# Side-chain swaps in a minibinder against a response regulator receiver domain

The target is a response regulator receiver domain-containing protein from Bacteroidota: MKRILIIEDDLLISSLVQFRLKKDGYETIVVKDGNEGIKAIDEENPDLIITDVMMPFRSGIEIIHHARQHKPDVPIIVLSSLGEEEEVVLEAFNLGVSDFIPKPFNPNELAIRVKRALR

The starting design is a helical minibinder of 89 residues: SQEEKEKLQMVLEFAIWQMEIIINGKVPIDKFPKFVLVIFEIQFGPDAKKLPDYKKVVKAAKLIIKKYKKQGGSASKEEVKEIWNEVIN

The site centers on a target helix that presents a hydrophobic strip of Leu11, Leu12, Leu16 and Phe19, with Ser15 and Gln18 alongside and Lys22 and Lys23 at one end. Target residues Pro104 to Asn108 form a neighboring edge. The binder faces this surface with its first two helices.

All structures and effects here are computed rather than measured, with each effect resting on how a structure prediction model rates the interface. Each mutant is built on and compared with the baseline, the best design up to that point.

## 1. Gln18 to Leu

Swapping Gln18 to Leu in the binder's first helix is computed to be unfavorable. The glutamine hydrogen-bonds to target Ser15, which a leucine side chain cannot do. The mutant cannot be placed reliably on the target, so the lost bond is only a likely explanation. The starting design remains the baseline.

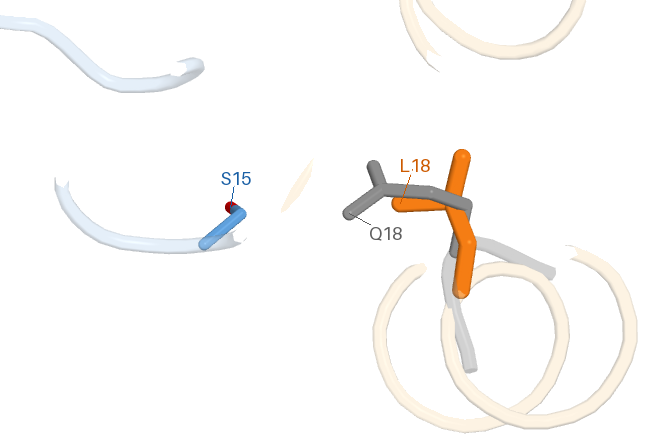
Binder Gln18 to Leu beside target Ser15, with the old side chain in gray, the new one in orange and the target in blue. Here and below, any dashes link polar atoms that lie close in one sampled model; the description keeps to bonds found in a majority of the models.

## 2. Phe14 to Met

With Phe14 to Met, also in helix 1, the binder is predicted to bind more weakly. The ring lies against target Ser15, Leu16 and Phe19, in the middle of the site. No dependable pose emerges for the mutant, but a flexible methionine is plausibly a poor substitute for that broad, flat surface. Phe14 stays.

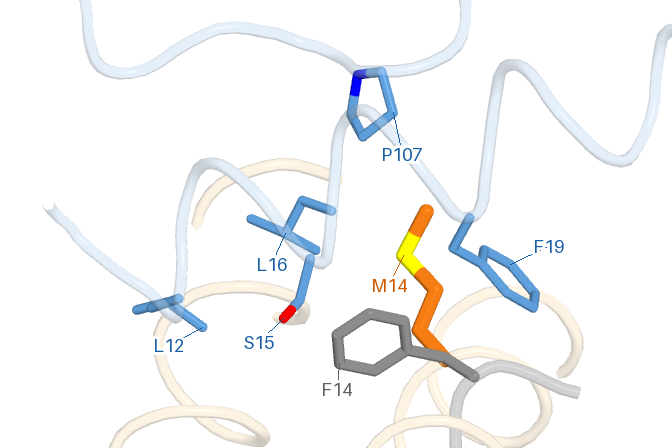
Binder Phe14 to Met among target Leu12, Ser15, Leu16, Phe19 and Pro107.

## 3. Glu13 to Asp and Phe35 to Asn

This mutant pairs Glu13 to Asp in helix 1 with Phe35 to Asn in helix 2, and it comes out behind in the prediction. Binder Glu13 rests on target Phe19 and forms a salt bridge with Lys23, while binder Phe35 covers target Leu11 and Leu12. A shorter acid may reach the lysine less well, and an amide is a poor partner for leucines. The mutant's placement is uncertain and the effects cannot be separated; neither swap is kept.

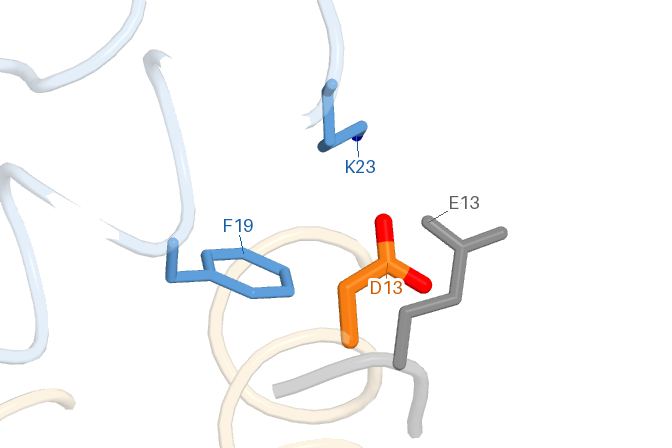
Binder Glu13 to Asp with target Phe19 and Lys23.

## 4. Lys26 to Ile

Changing Lys26 to Ile in a binder loop leaves predicted affinity about the same. Either side chain only grazes target Leu11, so the added hydrophobicity probably has little to work on. The baseline keeps its lysine.

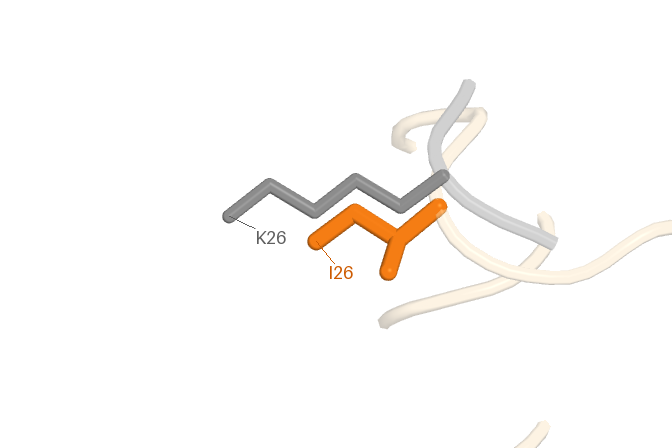
Binder Lys26 to Ile, with no target residue near enough to be drawn.

## 5. Phe14 to Val

Predicted affinity decreases with Phe14 to Val in helix 1. The modelled complex is too uncertain to show what replaces the ring's contacts with target Ser15, Leu16 and Phe19. Valine is probably too short to span them, and its branched side chain is also less suited to a helix. The swap is dropped.

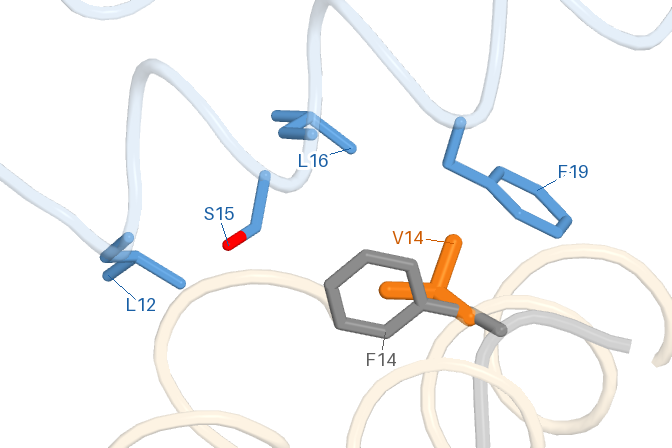
Binder Phe14 to Val facing target Leu12, Ser15, Leu16 and Phe19.

## 6. Glu13 to Ala and Phe14 to Gln

Together, Glu13 to Ala and Phe14 to Gln in helix 1 are computed to be unfavorable. Alanine cannot form the salt bridge to target Lys23, and glutamine puts a polar group where a ring meets target Leu16 and Phe19. Either could account for the result, and there is no trustworthy pose to consult. Both original residues stay.

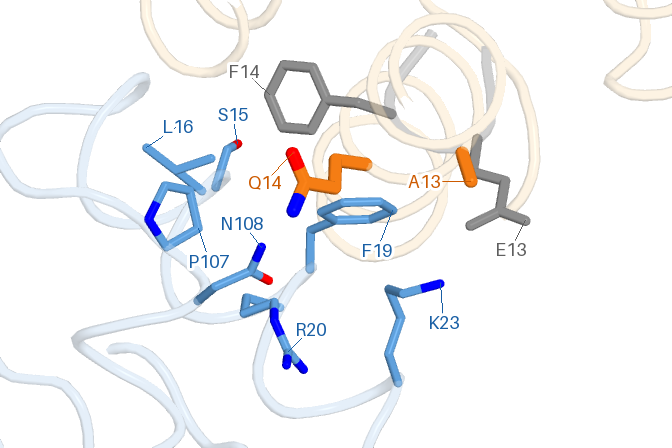
Binder Glu13 to Ala and Phe14 to Gln, laid onto the baseline's pose, with target residues including Ser15, Leu16, Phe19 and Lys23.

## 7. Ile21 to Gln

The mutant carrying Ile21 to Gln in helix 1 is predicted to bind far more tightly, and it becomes the baseline. The isoleucine only brushes target Ser15, and the glutamine makes no consistent target contact in this model. Elsewhere, binder Val27 now settles against target Leu11. A polar residue may suit this rim position better, or may let the nearby loop adjust, but the contacts do not really explain so large a gain.

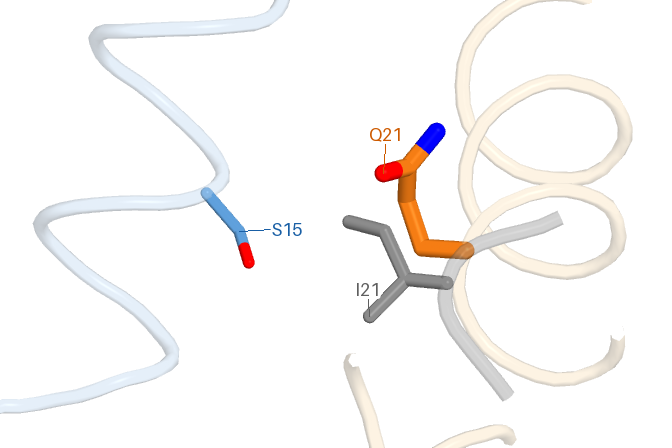
Binder Ile21 to Gln near target Ser15.

## 8. Trp17 to Phe and Gln43 to Leu

Combining Trp17 to Phe in helix 1 with Gln43 to Leu in helix 2 puts the mutant far ahead in the prediction. In the baseline, the tryptophan lies on target Ser15, Gln18 and Phe19; phenylalanine keeps these partners and also meets Lys22. Binder residue 43 only skims target Asn106 in either form. The smaller ring may seat more neatly on the target helix, while leucine may steady the binder's own helix, so neither can take the credit alone. Both swaps join Gln21 in the baseline.

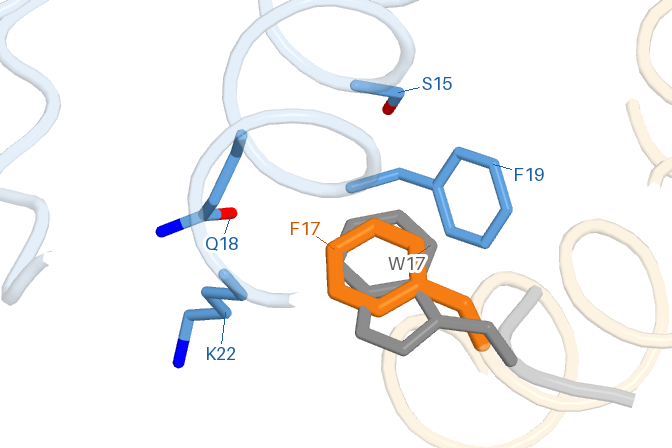
Binder Trp17 to Phe against target Ser15, Gln18, Phe19 and Lys22.

## 9. Phe17 to Leu and Ile42 to Trp

Predicted affinity decreases when Phe17 to Leu in helix 1 accompanies Ile42 to Trp in helix 2. Of the ring's target partners, leucine retains only Phe19. The tryptophan presses on target Leu16, Pro104 and Phe105, in an area that isoleucine hardly reaches. Binder Met10 also gains target Arg20 and Lys23, and binder Ile39 gains Phe19, but the hydrogen bond from binder Gln18 to target Ser15 disappears. This looks like a shifted interface whose new packing fails to repay the losses around Ser15. Neither swap is carried forward.

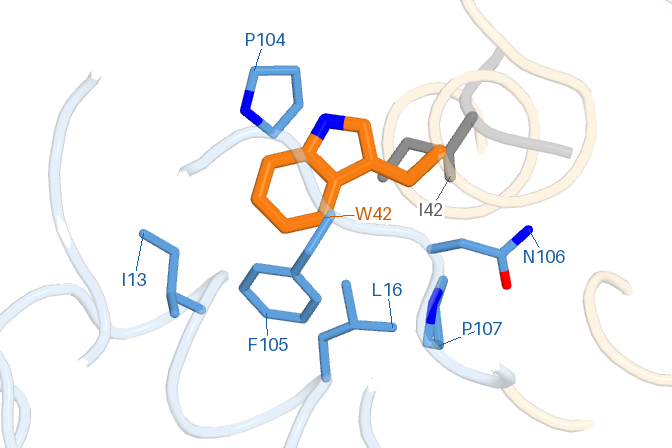
Binder Ile42 to Trp with target Ile13, Leu16 and Pro104 through Pro107.

## 10. Asp53 to Glu and Ile88 to Met

Asp53 to Glu in helix 3 and Ile88 to Met in helix 4 are together computed to be roughly neutral. Neither binder position has a lasting contact with the target before or after, which fits the lack of response to these conservative swaps. The baseline is unchanged.

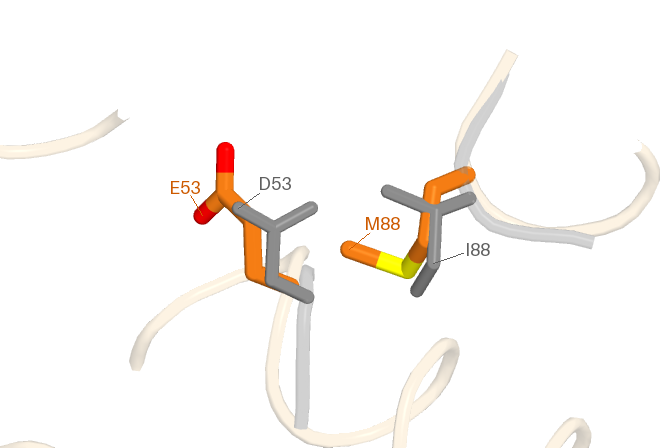
Binder Asp53 to Glu and Ile88 to Met, with no target residue within drawing range.

## 11. Val38 to Phe

Val38 to Phe in helix 2 comes out about level in the prediction. Valine touches target Leu12, and the ring extends that contact to Ile13 and Leu16. The wider footprint brings no clear benefit, perhaps because fitting in the bulk costs as much as the packing returns. Val38 is retained.

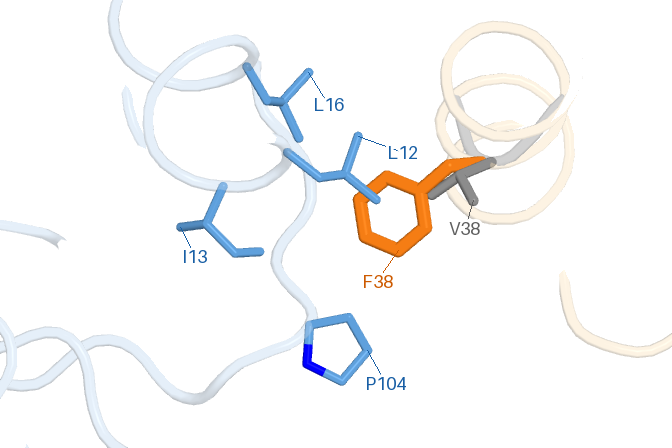
Binder Val38 to Phe beside target Leu12, Ile13, Leu16 and Pro104.

## 12. Phe14 to Met and Leu43 to Tyr

With Phe14 to Met in helix 1 and Leu43 to Tyr in helix 2, the binder is predicted to bind far more weakly. Methionine holds on to target Phe19 but gives up Ser15 and Leu16. The tyrosine lies against target Asn108 and hydrogen-bonds to it, and binder Met10, Phe35 and Ile42 pick up target Lys23, Ser15 and Leu16, respectively. Since Phe14 to Met alone is unfavorable in the starting design, the missing ring probably contributes here, though the tyrosine may share the blame. Both swaps are discarded.

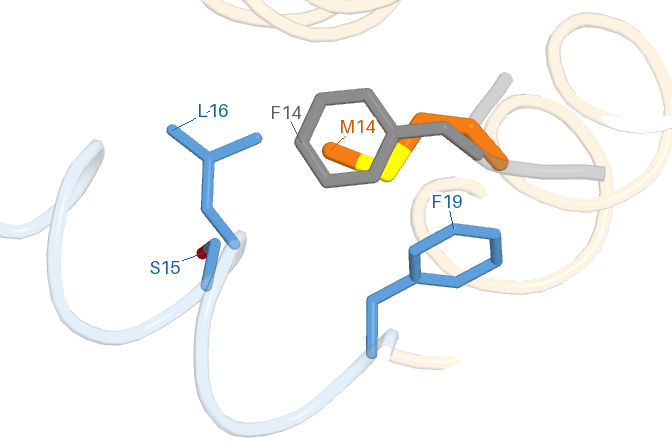
Binder Phe14 to Met with target Ser15, Leu16 and Phe19.

## 13. Met10 to Glu

The swap of Met10 to Glu in helix 1 is computed to be unfavorable. Glutamate still touches target Phe19 and adds a salt bridge to Lys23, while binder Ile39 and Ile42 gain target Phe19 and Pro107, respectively. Contacts alone do not account for the decline. One possibility is that a charge is costly to desolvate beside Phe19, and that Lys23, already paired with binder Glu13, has little to offer another acid. Met10 stays.

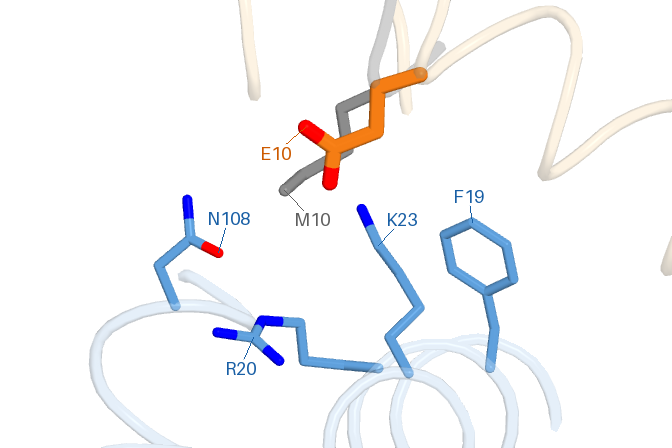
Binder Met10 to Glu near target Phe19, Arg20, Lys23 and Asn108.

## 14. Phe14 to Tyr

For Phe14 to Tyr in helix 1, predicted affinity decreases sharply. The ring still meets target Leu16 and Phe19 but no longer Ser15. The added hydroxyl may lack room or a polar partner in this largely hydrophobic spot. Taken with methionine, valine and glutamine, this suggests a need for both the shape and the nonpolar edge of phenylalanine, which the baseline keeps.

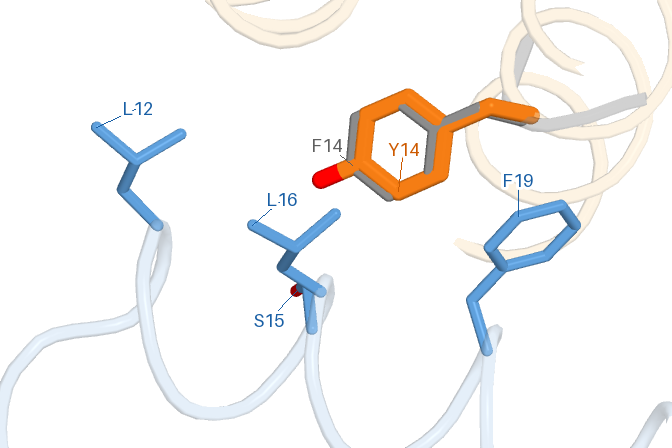
Binder Phe14 to Tyr among target Leu12, Ser15, Leu16 and Phe19.

## 15. Phe35 to Trp and Ile39 to Val

The helix 2 pair Phe35 to Trp and Ile39 to Val falls behind the baseline in the prediction. Tryptophan covers target Leu11 and Leu12 as phenylalanine does, but valine scarcely reaches target Leu16, on which isoleucine rests in this baseline. Binder Leu43 gains target Pro107, while binder Phe14 loses Ser15. Enlarging one side chain and trimming another a turn away may tilt the binder, although the separate effects are unknown. Neither is adopted.

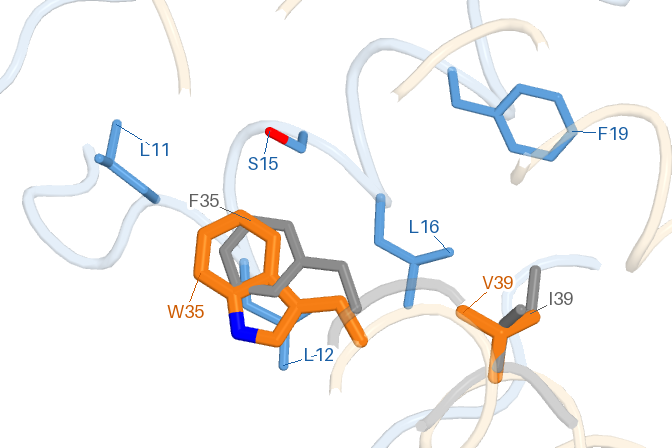
Binder Phe35 to Trp and Ile39 to Val opposite target Leu11, Leu12, Ser15, Leu16 and Phe19.

## 16. Phe35 to Asn

On its own, Phe35 to Asn in helix 2 gives a mutant predicted to bind more weakly. Asparagine stays in touch with target Leu12 but loses Leu11. A small polar side chain presumably leaves this end of the hydrophobic strip poorly covered, so the baseline keeps Phe35.

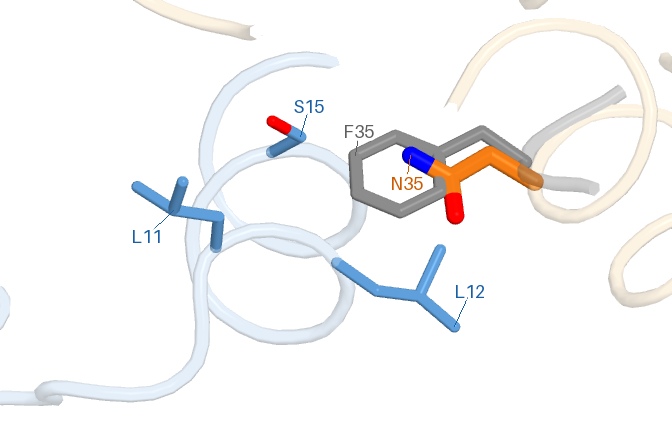
Binder Phe35 to Asn with target Leu11, Leu12 and Ser15.

## 17. Lys26 to Ile

The loop swap Lys26 to Ile, now made on the current baseline, is computed to be essentially neutral. Lysine has glancing contact with target Leu11 and Lys32, and isoleucine with Leu11 alone. A similar result in two backgrounds suggests that this position is peripheral, and the swap is not kept.

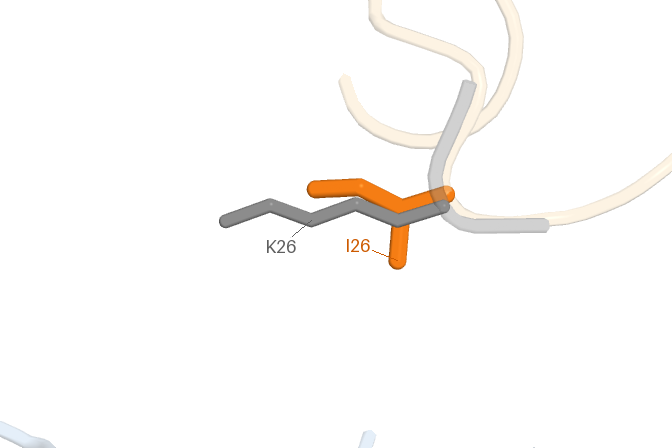
Binder Lys26 to Ile, with no target residue close enough to appear.

## 18. Phe17 to Arg

Phe17 to Arg in helix 1 comes out far behind in the prediction. The ring spans target Ser15, Gln18, Phe19 and Lys22, whereas the mutant finds no well-defined position on the target. Arginine probably both forfeits the aromatic packing and brings a positive charge close to target Lys22. Phe17 remains.

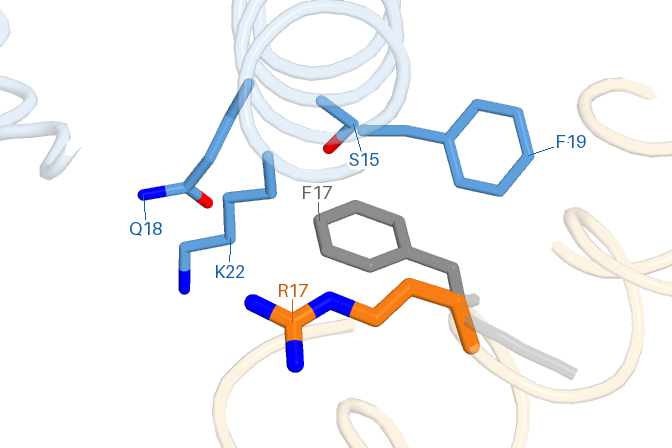
Binder Phe17 to Arg beside target Ser15, Gln18, Phe19 and Lys22.

## The best design and what the target wants

The best design overall is mutant 8, which carries Trp17 to Phe, Ile21 to Gln and Gln43 to Leu. It is predicted to bind far more tightly than the start, and its interface is modelled with confidence.

Its sequence is: SQEEKEKLQMVLEFAIFQMEQIINGKVPIDKFPKFVLVIFEILFGPDAKKLPDYKKVVKAAKLIIKKYKKQGGSASKEEVKEIWNEVIN

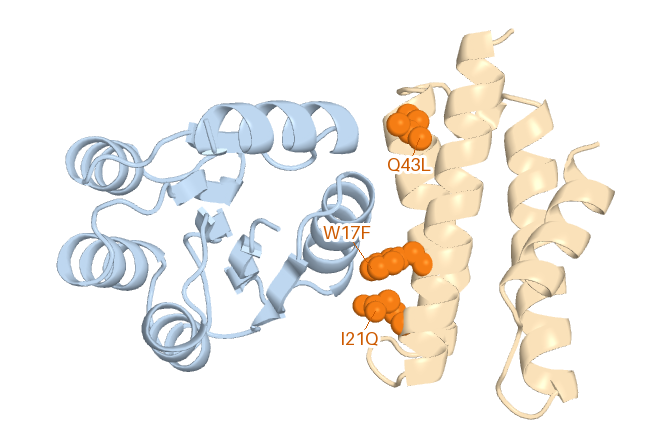
The whole final complex, with the target in pale blue, the binder in pale orange and the side chains that differ from the start as orange spheres.

The predictions favor a binder that lays two phenylalanines from helix 1 against the target helix: Phe14 over Ser15, Leu16 and Phe19, and Phe17 over Ser15, Gln18, Phe19 and Lys22. Binder Met10 adds nonpolar contact with target Phe19. Around these sit polar side chains, with binder Glu13 paired to target Lys23 and binder Gln18 bonded to target Ser15. Glutamine is favored over isoleucine at binder position 21, and in the final model it hydrogen-bonds to target Gln18.

On helix 2, the favored design uses hydrophobic side chains to cover the target's leucines: Phe35 on Leu11 and Leu12, Val38 on Leu12, and Ile39 on Leu16. Position 38 also tolerates phenylalanine, while the benefit of Leu43 cannot be separated from that of Phe17.

The predictions argue against replacing binder Phe14, even with tyrosine, and against arginine at 17, leucine at 18, glutamate at 10 or asparagine at 35. Swaps at 26, 53 and 88 make little difference. Several mutants gain contacts and still fall behind, so the predictions favor preserving the fit around target Ser15, Leu16 and Phe19 over adding contacts at the edges.